Swapping residues in a minibinder against transcription factor E

The target is transcription factor E from Thermoprotei.

Target sequence: MVSGKNMGEKPRSASMEAIMGIIKNTFGETSKLVFETLLKIGREVQDEDLAMHAGLHVSEVRRILYKLSEHGFVTSRRVRDRETGYYIYFWRANTEYLPQILISRKKTVLNKLMERLKYEETYIFQCSSCSSEKERFSFDDAMINDFKCPRCGAQLEPVNNAVTVKSLRELVERLRRSVEADEKRLYNRGS

Starting binder sequence: SPEAKSEMVQIVKSIPLENVVINIGEDGDSDEAMTRQVDIALQIQPIINKMEAEGKSDEEIGKAIFDYLRSKGVDPEALLEDLRKVYAAEQ

The predicted pose of the binder on its target:
């Protein structure tokens, strides 16, 4: 029996809220509902039981379970039914793997921030007349063109991006520390 | 509402960027989608910084963030609701 009493009685951790966000944004609201229902049950269950608890058709739940399994959010074991000869699958949330999923997502964001920081540190000139974000130039590029825009000939000027660079450096460092802390927690759980 | 706009400013300043990125979009498992989500999230703090330097209120700044998010196809009320959950879980 699925209860509708999840309001404030057992709040989720920040890590679990992030997992819910990833599932919603990658696979949609129905997939989030299926995963959430599986967590609330708190034990392995068959797809039919999960469908009943989620209020969904079993065929839809089955598709979602396979999709979530491909990405490591759920896992299954199988047992052969001696009467029918068919395999029975029991599904559960793969809660032991969720920290690795979060760390991987943080590392992807970190890599994107580092790419943007490198861009901001390198491409520090723009045209005074026709400049746009796309027409940034490195110091070396500017020097080769005598600090003139190769498009219109106007003076290239330094971009005033010192605040942006400082903010990006702080974000990169903060996120790097967050990843290191998460990896340390994962290591300590394994020891 | 004016309270929601002010709240958005305070929450975004308080939670880590990666949690904002996670909640911005629905089709976010491709490398291209992740880049867009990061780029969208990265512009929020510059809006805040510029408008605080201009002496604007949190309500005015929040309105600018809402307008910016809408221009990028992001529903700011839905994002705020999701970020409230993250913020509450971190307390």
């Amino acid at each position: 029996m699925v209860s509708g009493k999840n309001m404030g009685e057992k709040p989720r951790s920040a890590s679990m809220e992030a997992i819910m966000g990833i599932i919603k944004n990658t696979f949609g609201e129905t997939s989030k509902l299926v995963f959430e229902t599986l967590l609330k049950i708190g034990r392995e269950v068959q797809d039919e039981d999960l469908a009943m608890h989620a209020g969904l058709h079993v065929s839809e739940v089955r598709r979602i379970l396979y999709k979530l399994s491909e990405h490591g959010f759920v896992t299954s074991r199988r047992v052969r039914d001696r009467e029918t000869g068919y395999y029975i699958y029991f599904w559960r949330a793969n809660t032991e793997y969720l920290p690795q999923i979060l760390i991987s997502r943080k590392k992807t964001v970190l890599n994107k921030l580092m790419e943007r920081l490198k861009y901001e540190e390198t491409y520090i000139f723009q045209c005074s007349s026709c400049s746009s974000e796309k027409e940034r130039f490195s110091f070396d590029d500017a020097m080769i063109n005598d600090f003139k825009c190769p498009r219109c000939g106007a003076q290239l000027e330094p971009v005033n991006n010192a605040v942006t660079v400082k903010s990006l450096r702080e974000l990169v460092e903060r996120l790097r520390r967050s990843v290191e802390a998460d990896e340390k927690r994962l290591y300590n759980r394994g020891s | 509402s004016p309270e929601a706009k002010s709240e958005m400013v305070q929450i975004v300043k308080s939670i880590p960027l990666e949690n904002v990125v996670i909640n911005i979009g629905e089709d976010g498992d491709s490398d291209e989608a992740m880049t867009r989500q990061v780029d969208i999230a990265l512009q929020i703090q510059p809006i805040i910084n510029k408008m605080e330097a201009e002496g604007k209120s949190d309500e005015e700044i929040g309105k600018a963030i809402f307008d910016y998010l809408r221009s990028k196809g992001v529903d700011p009320e839905a994002l705020l609701e999701d970020l409230r959950k993250v913020y509450a879980a971190e307390q």

Every structure and outcome here is a computed prediction, with no experiment to confirm it.

1. Problem: Q43I replaces binder Gln43, which only grazes target Arg116 from helix 3. Is predicted binding stronger or weaker? Solution: Much weaker, so the start remains the running best. The variant cannot be placed reliably, and so faint an original contact does not explain why.

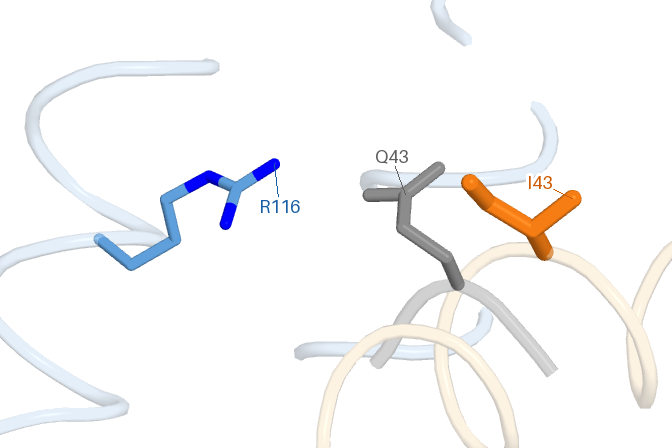
Q43I near target Arg116, with the old side chain gray, the new one orange and target residues blue. Each close-up shows one of several predicted models, with close polar atoms joined by dashes; the discussion ignores those that don't recur across predictions.

2. Problem: M34W replaces binder Met34, which rests against target Arg105, Thr108 and Lys112 from helix 3. A colleague expects poorer binding. Does the prediction agree? Solution: No, predicted binding is stronger, and this becomes the running best. Trp34 lies against target Lys112 and Leu113, and the binder shifts, pairing its Glu18 with target Arg174. The broad ring may cover more nonpolar surface.

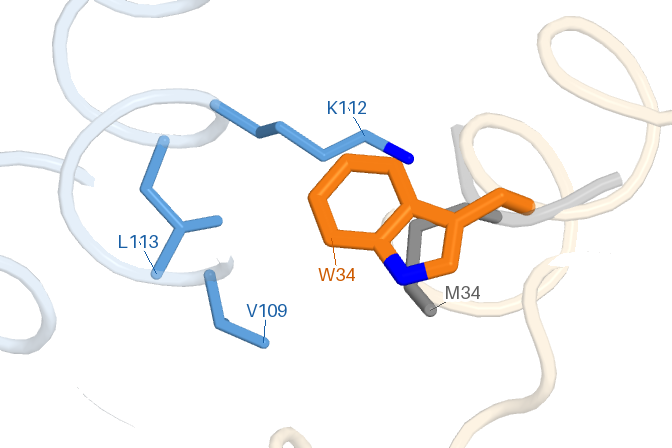
M34W beside target Val109, Lys112 and Leu113, with the old binder laid onto the new pose.

3. Problem: E18V replaces binder Glu18 in helix 2, which touches target Leu175 and forms a salt bridge with Arg174. Is the variant predicted to bind worse? Solution: Yes, far worse, and it is dropped. The binder shifts, and its Val18 meets target Lys106 and Val109. Valine probably lacks the reach and charge that suit this basic neighborhood.

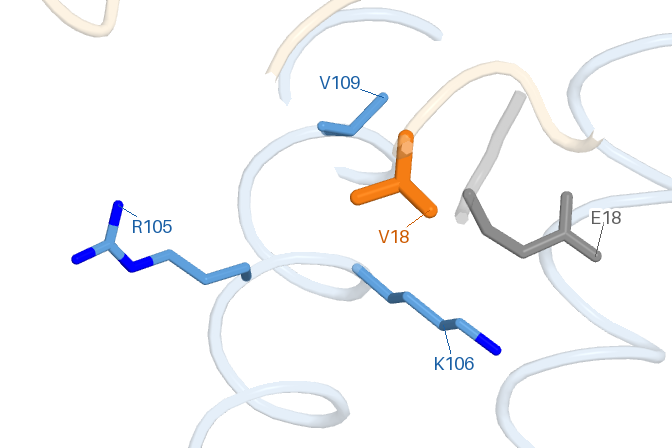
E18V beside target Arg105, Lys106 and Val109, with the old binder laid onto the new pose.

4. Problem: I22Q+A89L changes binder Ile22 in helix 2, which touches target Lys106 and hydrogen-bonds through its backbone to Arg105, and binder Ala89 in helix 5, which touches target Glu17. Is modelled binding stronger or weaker? Solution: Much weaker, with no dependable pose, and neither swap stays. A polar amide may suit position 22 poorly, but either swap could be responsible.

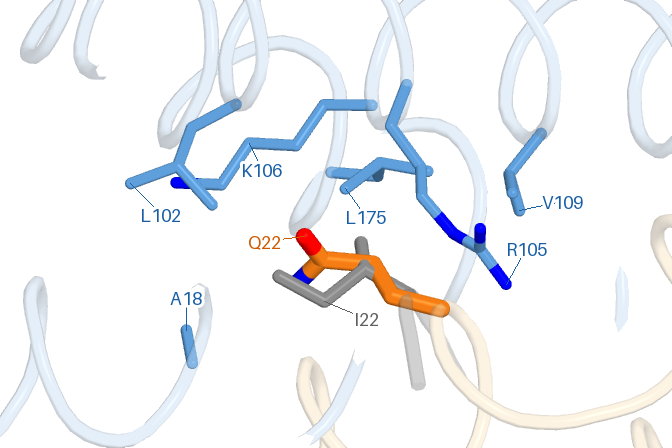
I22Q among target Ala18, Leu102, Arg105 and Lys106.

5. Problem: E26D+D82N changes binder Glu26, a loop residue salt-bridged to target Arg105 and Lys112, and binder Asp82 in helix 5, which brushes target Lys24. My colleague suspects poorer binding. Is that the prediction? Solution: No, predicted binding is comparable, and the running best stands. The shorter Asp26 keeps the bridge to target Lys112, which may suffice, while Asn82 stays marginal.

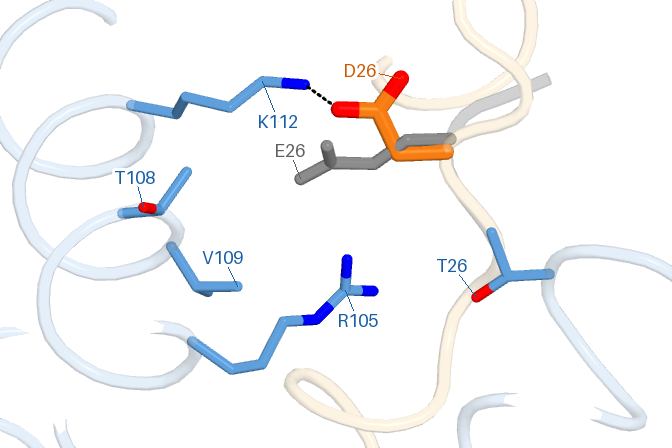
E26D near target Arg105 and Lys112.

6. Problem: I22F enlarges binder Ile22, which contacts target Arg105 and Lys106. Is the variant expected to bind worse? Solution: Yes, far worse, so it is set aside. Phe22 reaches target Ala18, Leu102, Arg105 and Lys106. These plausible contacts do not account for the loss: touching more of the target guarantees nothing.

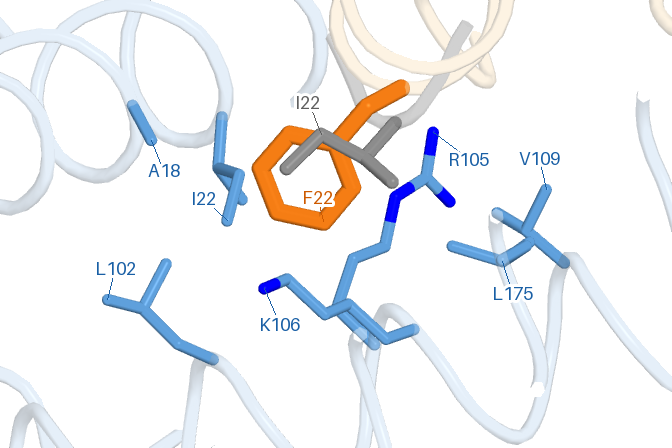
I22F among target Ala18, Leu102, Arg105 and Lys106.

7. Problem: D31I replaces binder Asp31 in helix 3, a salt-bridge partner of target Lys112. Which word fits predicted binding, stronger or weaker? Solution: Weaker by a wide margin, and the swap is dropped. Ile31 hardly reaches the lysine. Its bulky hydrocarbon probably deprives that charge of a polar partner.

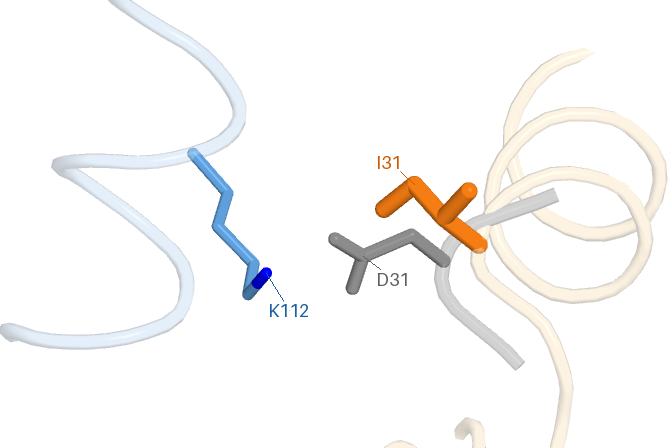
D31I beside target Lys112.

8. Problem: T35I+L42I changes two residues in binder helix 3: Thr35, which skims target Arg116, and Leu42, which sits against target Ser167 and Leu168. A colleague expects a loss. Does the prediction agree? Solution: No, computed binding is comparable, and neither swap is adopted. Both isoleucines keep the old contacts, suggesting that position 42 accepts a similar aliphatic shape.

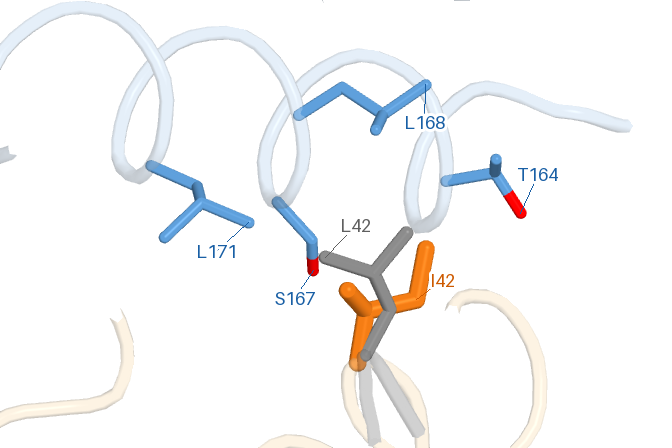
L42I near target Ser167, Leu168 and Leu171.

9. Problem: Q43F replaces binder Gln43, now in faint contact with target Val163 and Thr164. Is the variant predicted to bind worse? Solution: Yes, much worse, and it is discarded. Phe43 finds no lasting target contact. Both hydrophobic replacements fare badly, so this peripheral position may prefer a polar side chain, though the contacts give no clear cause.

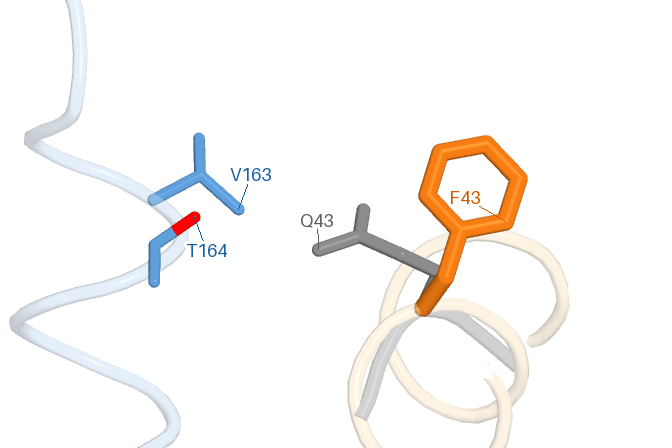
Q43F near target Val163 and Thr164.

10. Problem: L42H replaces binder Leu42, which lies against target Ser167 and Leu168. Is predicted binding stronger or weaker? Solution: Much weaker, so leucine stays. His42 keeps those neighbors and adds target Leu171, while binder Glu18 loses its packing against target Arg174. A polar ring probably suits this leucine-lined patch less than leucine or isoleucine does.

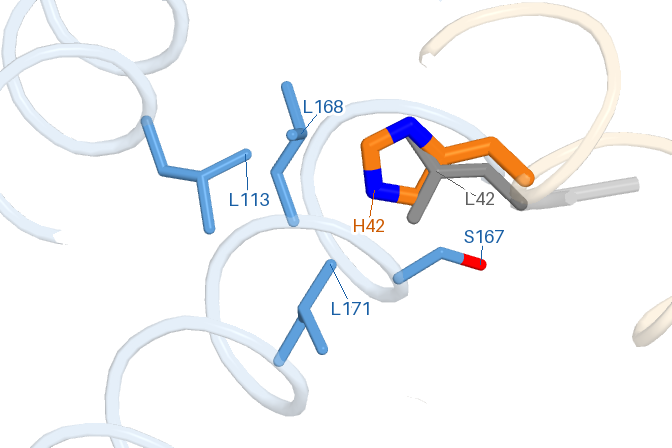
L42H beside target Ser167, Leu168 and Leu171.

11. Problem: W34D replaces binder Trp34, which covers target Lys112 and Leu113. My colleague thinks binding will suffer. What is predicted? Solution: The prediction agrees, the loss is large, and tryptophan stays. No reliable pose emerges. Although a lysine is nearby, a small acid presumably cannot replace the nonpolar packing of tryptophan or methionine.

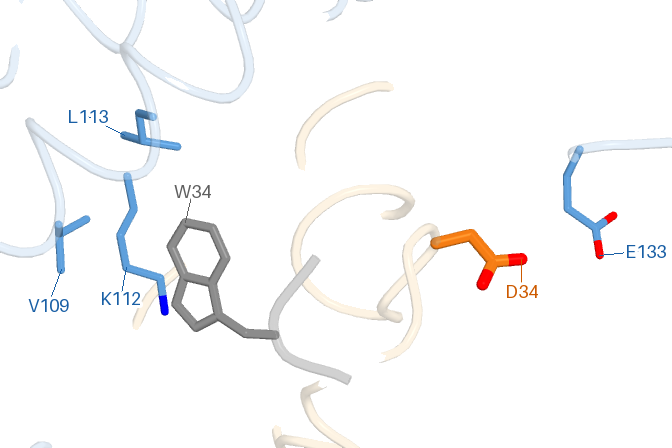
W34D near target Val109, Lys112 and Leu113, with the variant laid onto the earlier design's pose.

12. Problem: P46V replaces binder Pro46, which touches target Val163 from helix 3. Is the variant expected to bind worse? Solution: No, far better, and it becomes the running best. Val46 meets target Thr164 and the binder shifts: its Leu17 regains target Leu113, and its Glu18 trades a salt bridge with target Arg174 for one with Lys106. Proline cannot donate a backbone hydrogen bond, so replacing it may let the helix settle better.

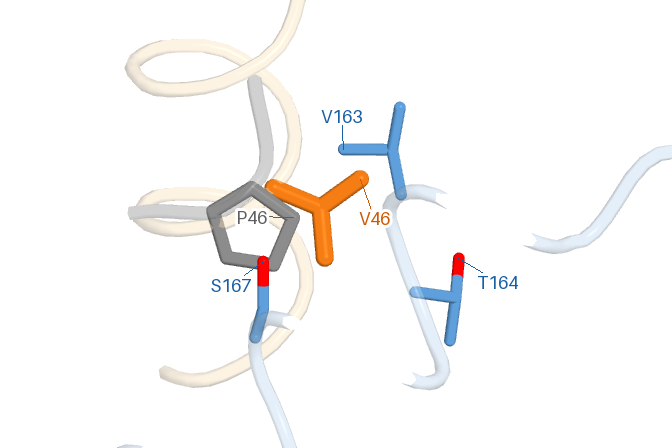
P46V beside target Val163, Thr164 and Ser167, with the old binder laid onto the new pose.

13. Problem: I22F+D27G changes binder Ile22, now against target Gly21 and Ile22, and binder Asp27, a loop residue grazing target Asn25. Is modelled binding stronger or weaker? Solution: Stronger, and both swaps join the running best. Phe22 nestles among target Ala18, Ile22, Leu102 and Arg105, while Gly27 makes a backbone-to-backbone hydrogen bond with target Asn25. I22F alone loses in step 6, so glycine's flexibility or the changed pose may make the difference. Neither swap can be credited separately.

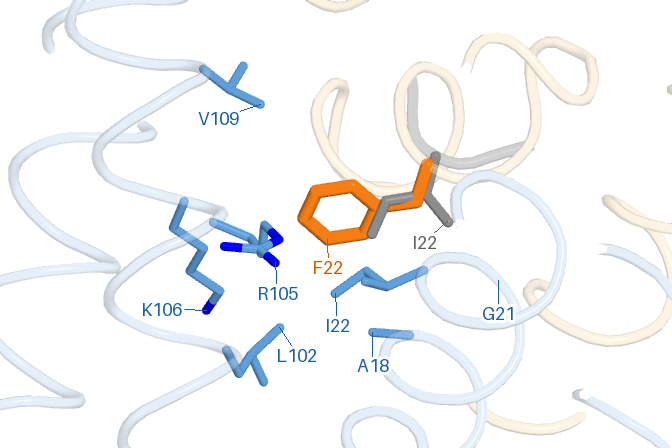
I22F among target Ala18, Ile22, Leu102 and Arg105.

14. Problem: W34M+E81K changes binder Trp34, now against target Arg105, Thr108 and Val109, and binder Glu81 in helix 5, which has no stable target contact. A colleague anticipates poorer binding. Is that predicted? Solution: No, predicted binding is comparable, and the running best stands. Met34 touches target Lys112, while binder Asp29 loses its salt bridge to target Arg105. Tryptophan's advantage may depend on the pose, though E81K clouds the comparison.

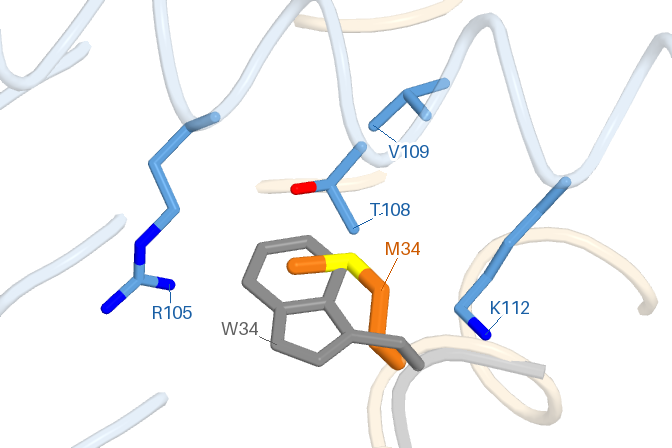
W34M beside target Arg105, Thr108, Val109 and Lys112.

15. Problem: L17F+W34M changes binder Leu17 in helix 2, which touches target Leu113 and Leu171, and binder Trp34, which covers target Arg105, Thr108 and Val109. Is the variant predicted to bind worse? Solution: No, about equally, and neither swap is kept. Phe17 retains both leucine contacts and adds target Val109, while Met34 again meets target Lys112. Both positions seem to tolerate another sizable hydrophobic residue, although opposing effects could cancel.

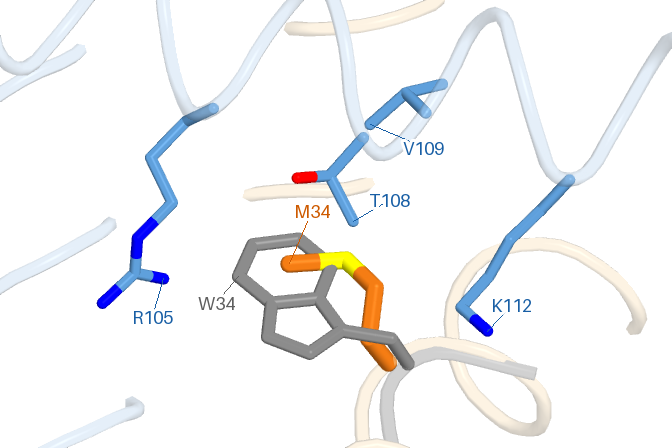
W34M near target Arg105, Thr108, Val109 and Lys112.

16. Problem: D31G removes the side chain of binder Asp31, which is salt-bridged to target Lys112. Is predicted binding stronger or weaker? Solution: Neither; it is about equal, and aspartate stays. Gly31 hydrogen-bonds to the lysine through its backbone. Together with step 7, this suggests that a polar partner matters more than a negative charge, although the surrounding design differs between the two steps.

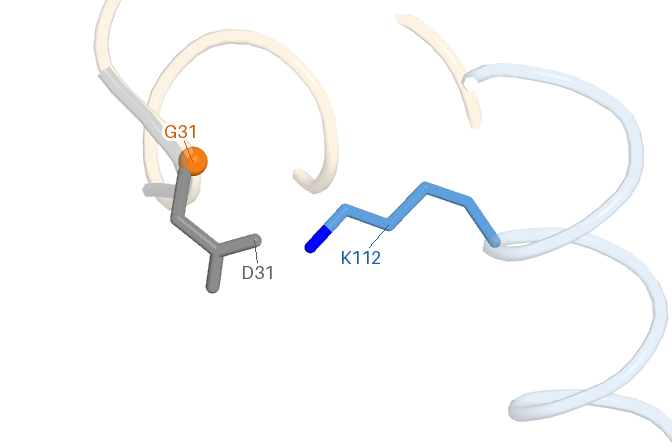
D31G beside target Lys112.

The best design overall comes from step 13 and carries I22F+D27G+M34W+P46V. It is predicted to bind far better than the start, with a confidently modelled interface.

Final binder sequence: SPEAKSEMVQIVKSIPLENVVFNIGEGGDSDEAWTRQVDIALQIQVIINKMEAEGKSDEEIGKAIFDYLRSKGVDPEALLEDLRKVYAAEQ

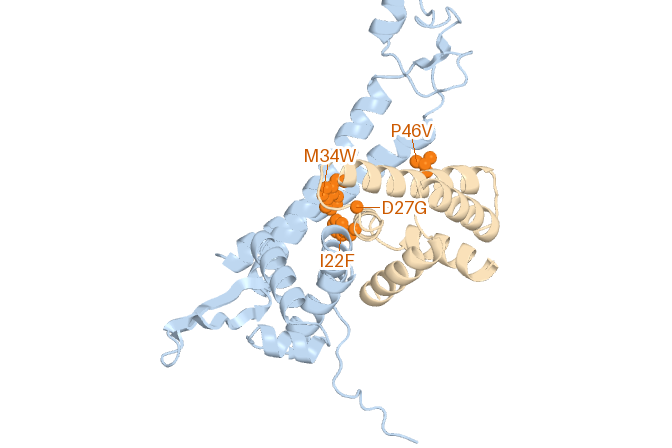
The final complex, with the target pale blue, the binder pale orange and side chains that differ from the start as orange spheres.

The predictions favor a binder that covers the target's nonpolar surface, including Leu102, Val109, Leu113, Leu168 and Leu171. On the binder, that means sizable hydrophobic residues at 17 and 34, an aliphatic residue at 42, and valine rather than proline at 46. Phenylalanine at 22 is favored in the company of Gly27 and Val46. Binder Val21 and Val38 also line this surface but are untested.

Around that core, the predictions favor polar partners for the target's basic residues: binder Glu18 near target Lys106 or Arg174, and an aspartate or accessible backbone at binder position 31 for target Lys112. They argue against valine at binder position 18, isoleucine at 31, aspartate at 34, histidine at 42, and bulky hydrophobic replacements for Gln43.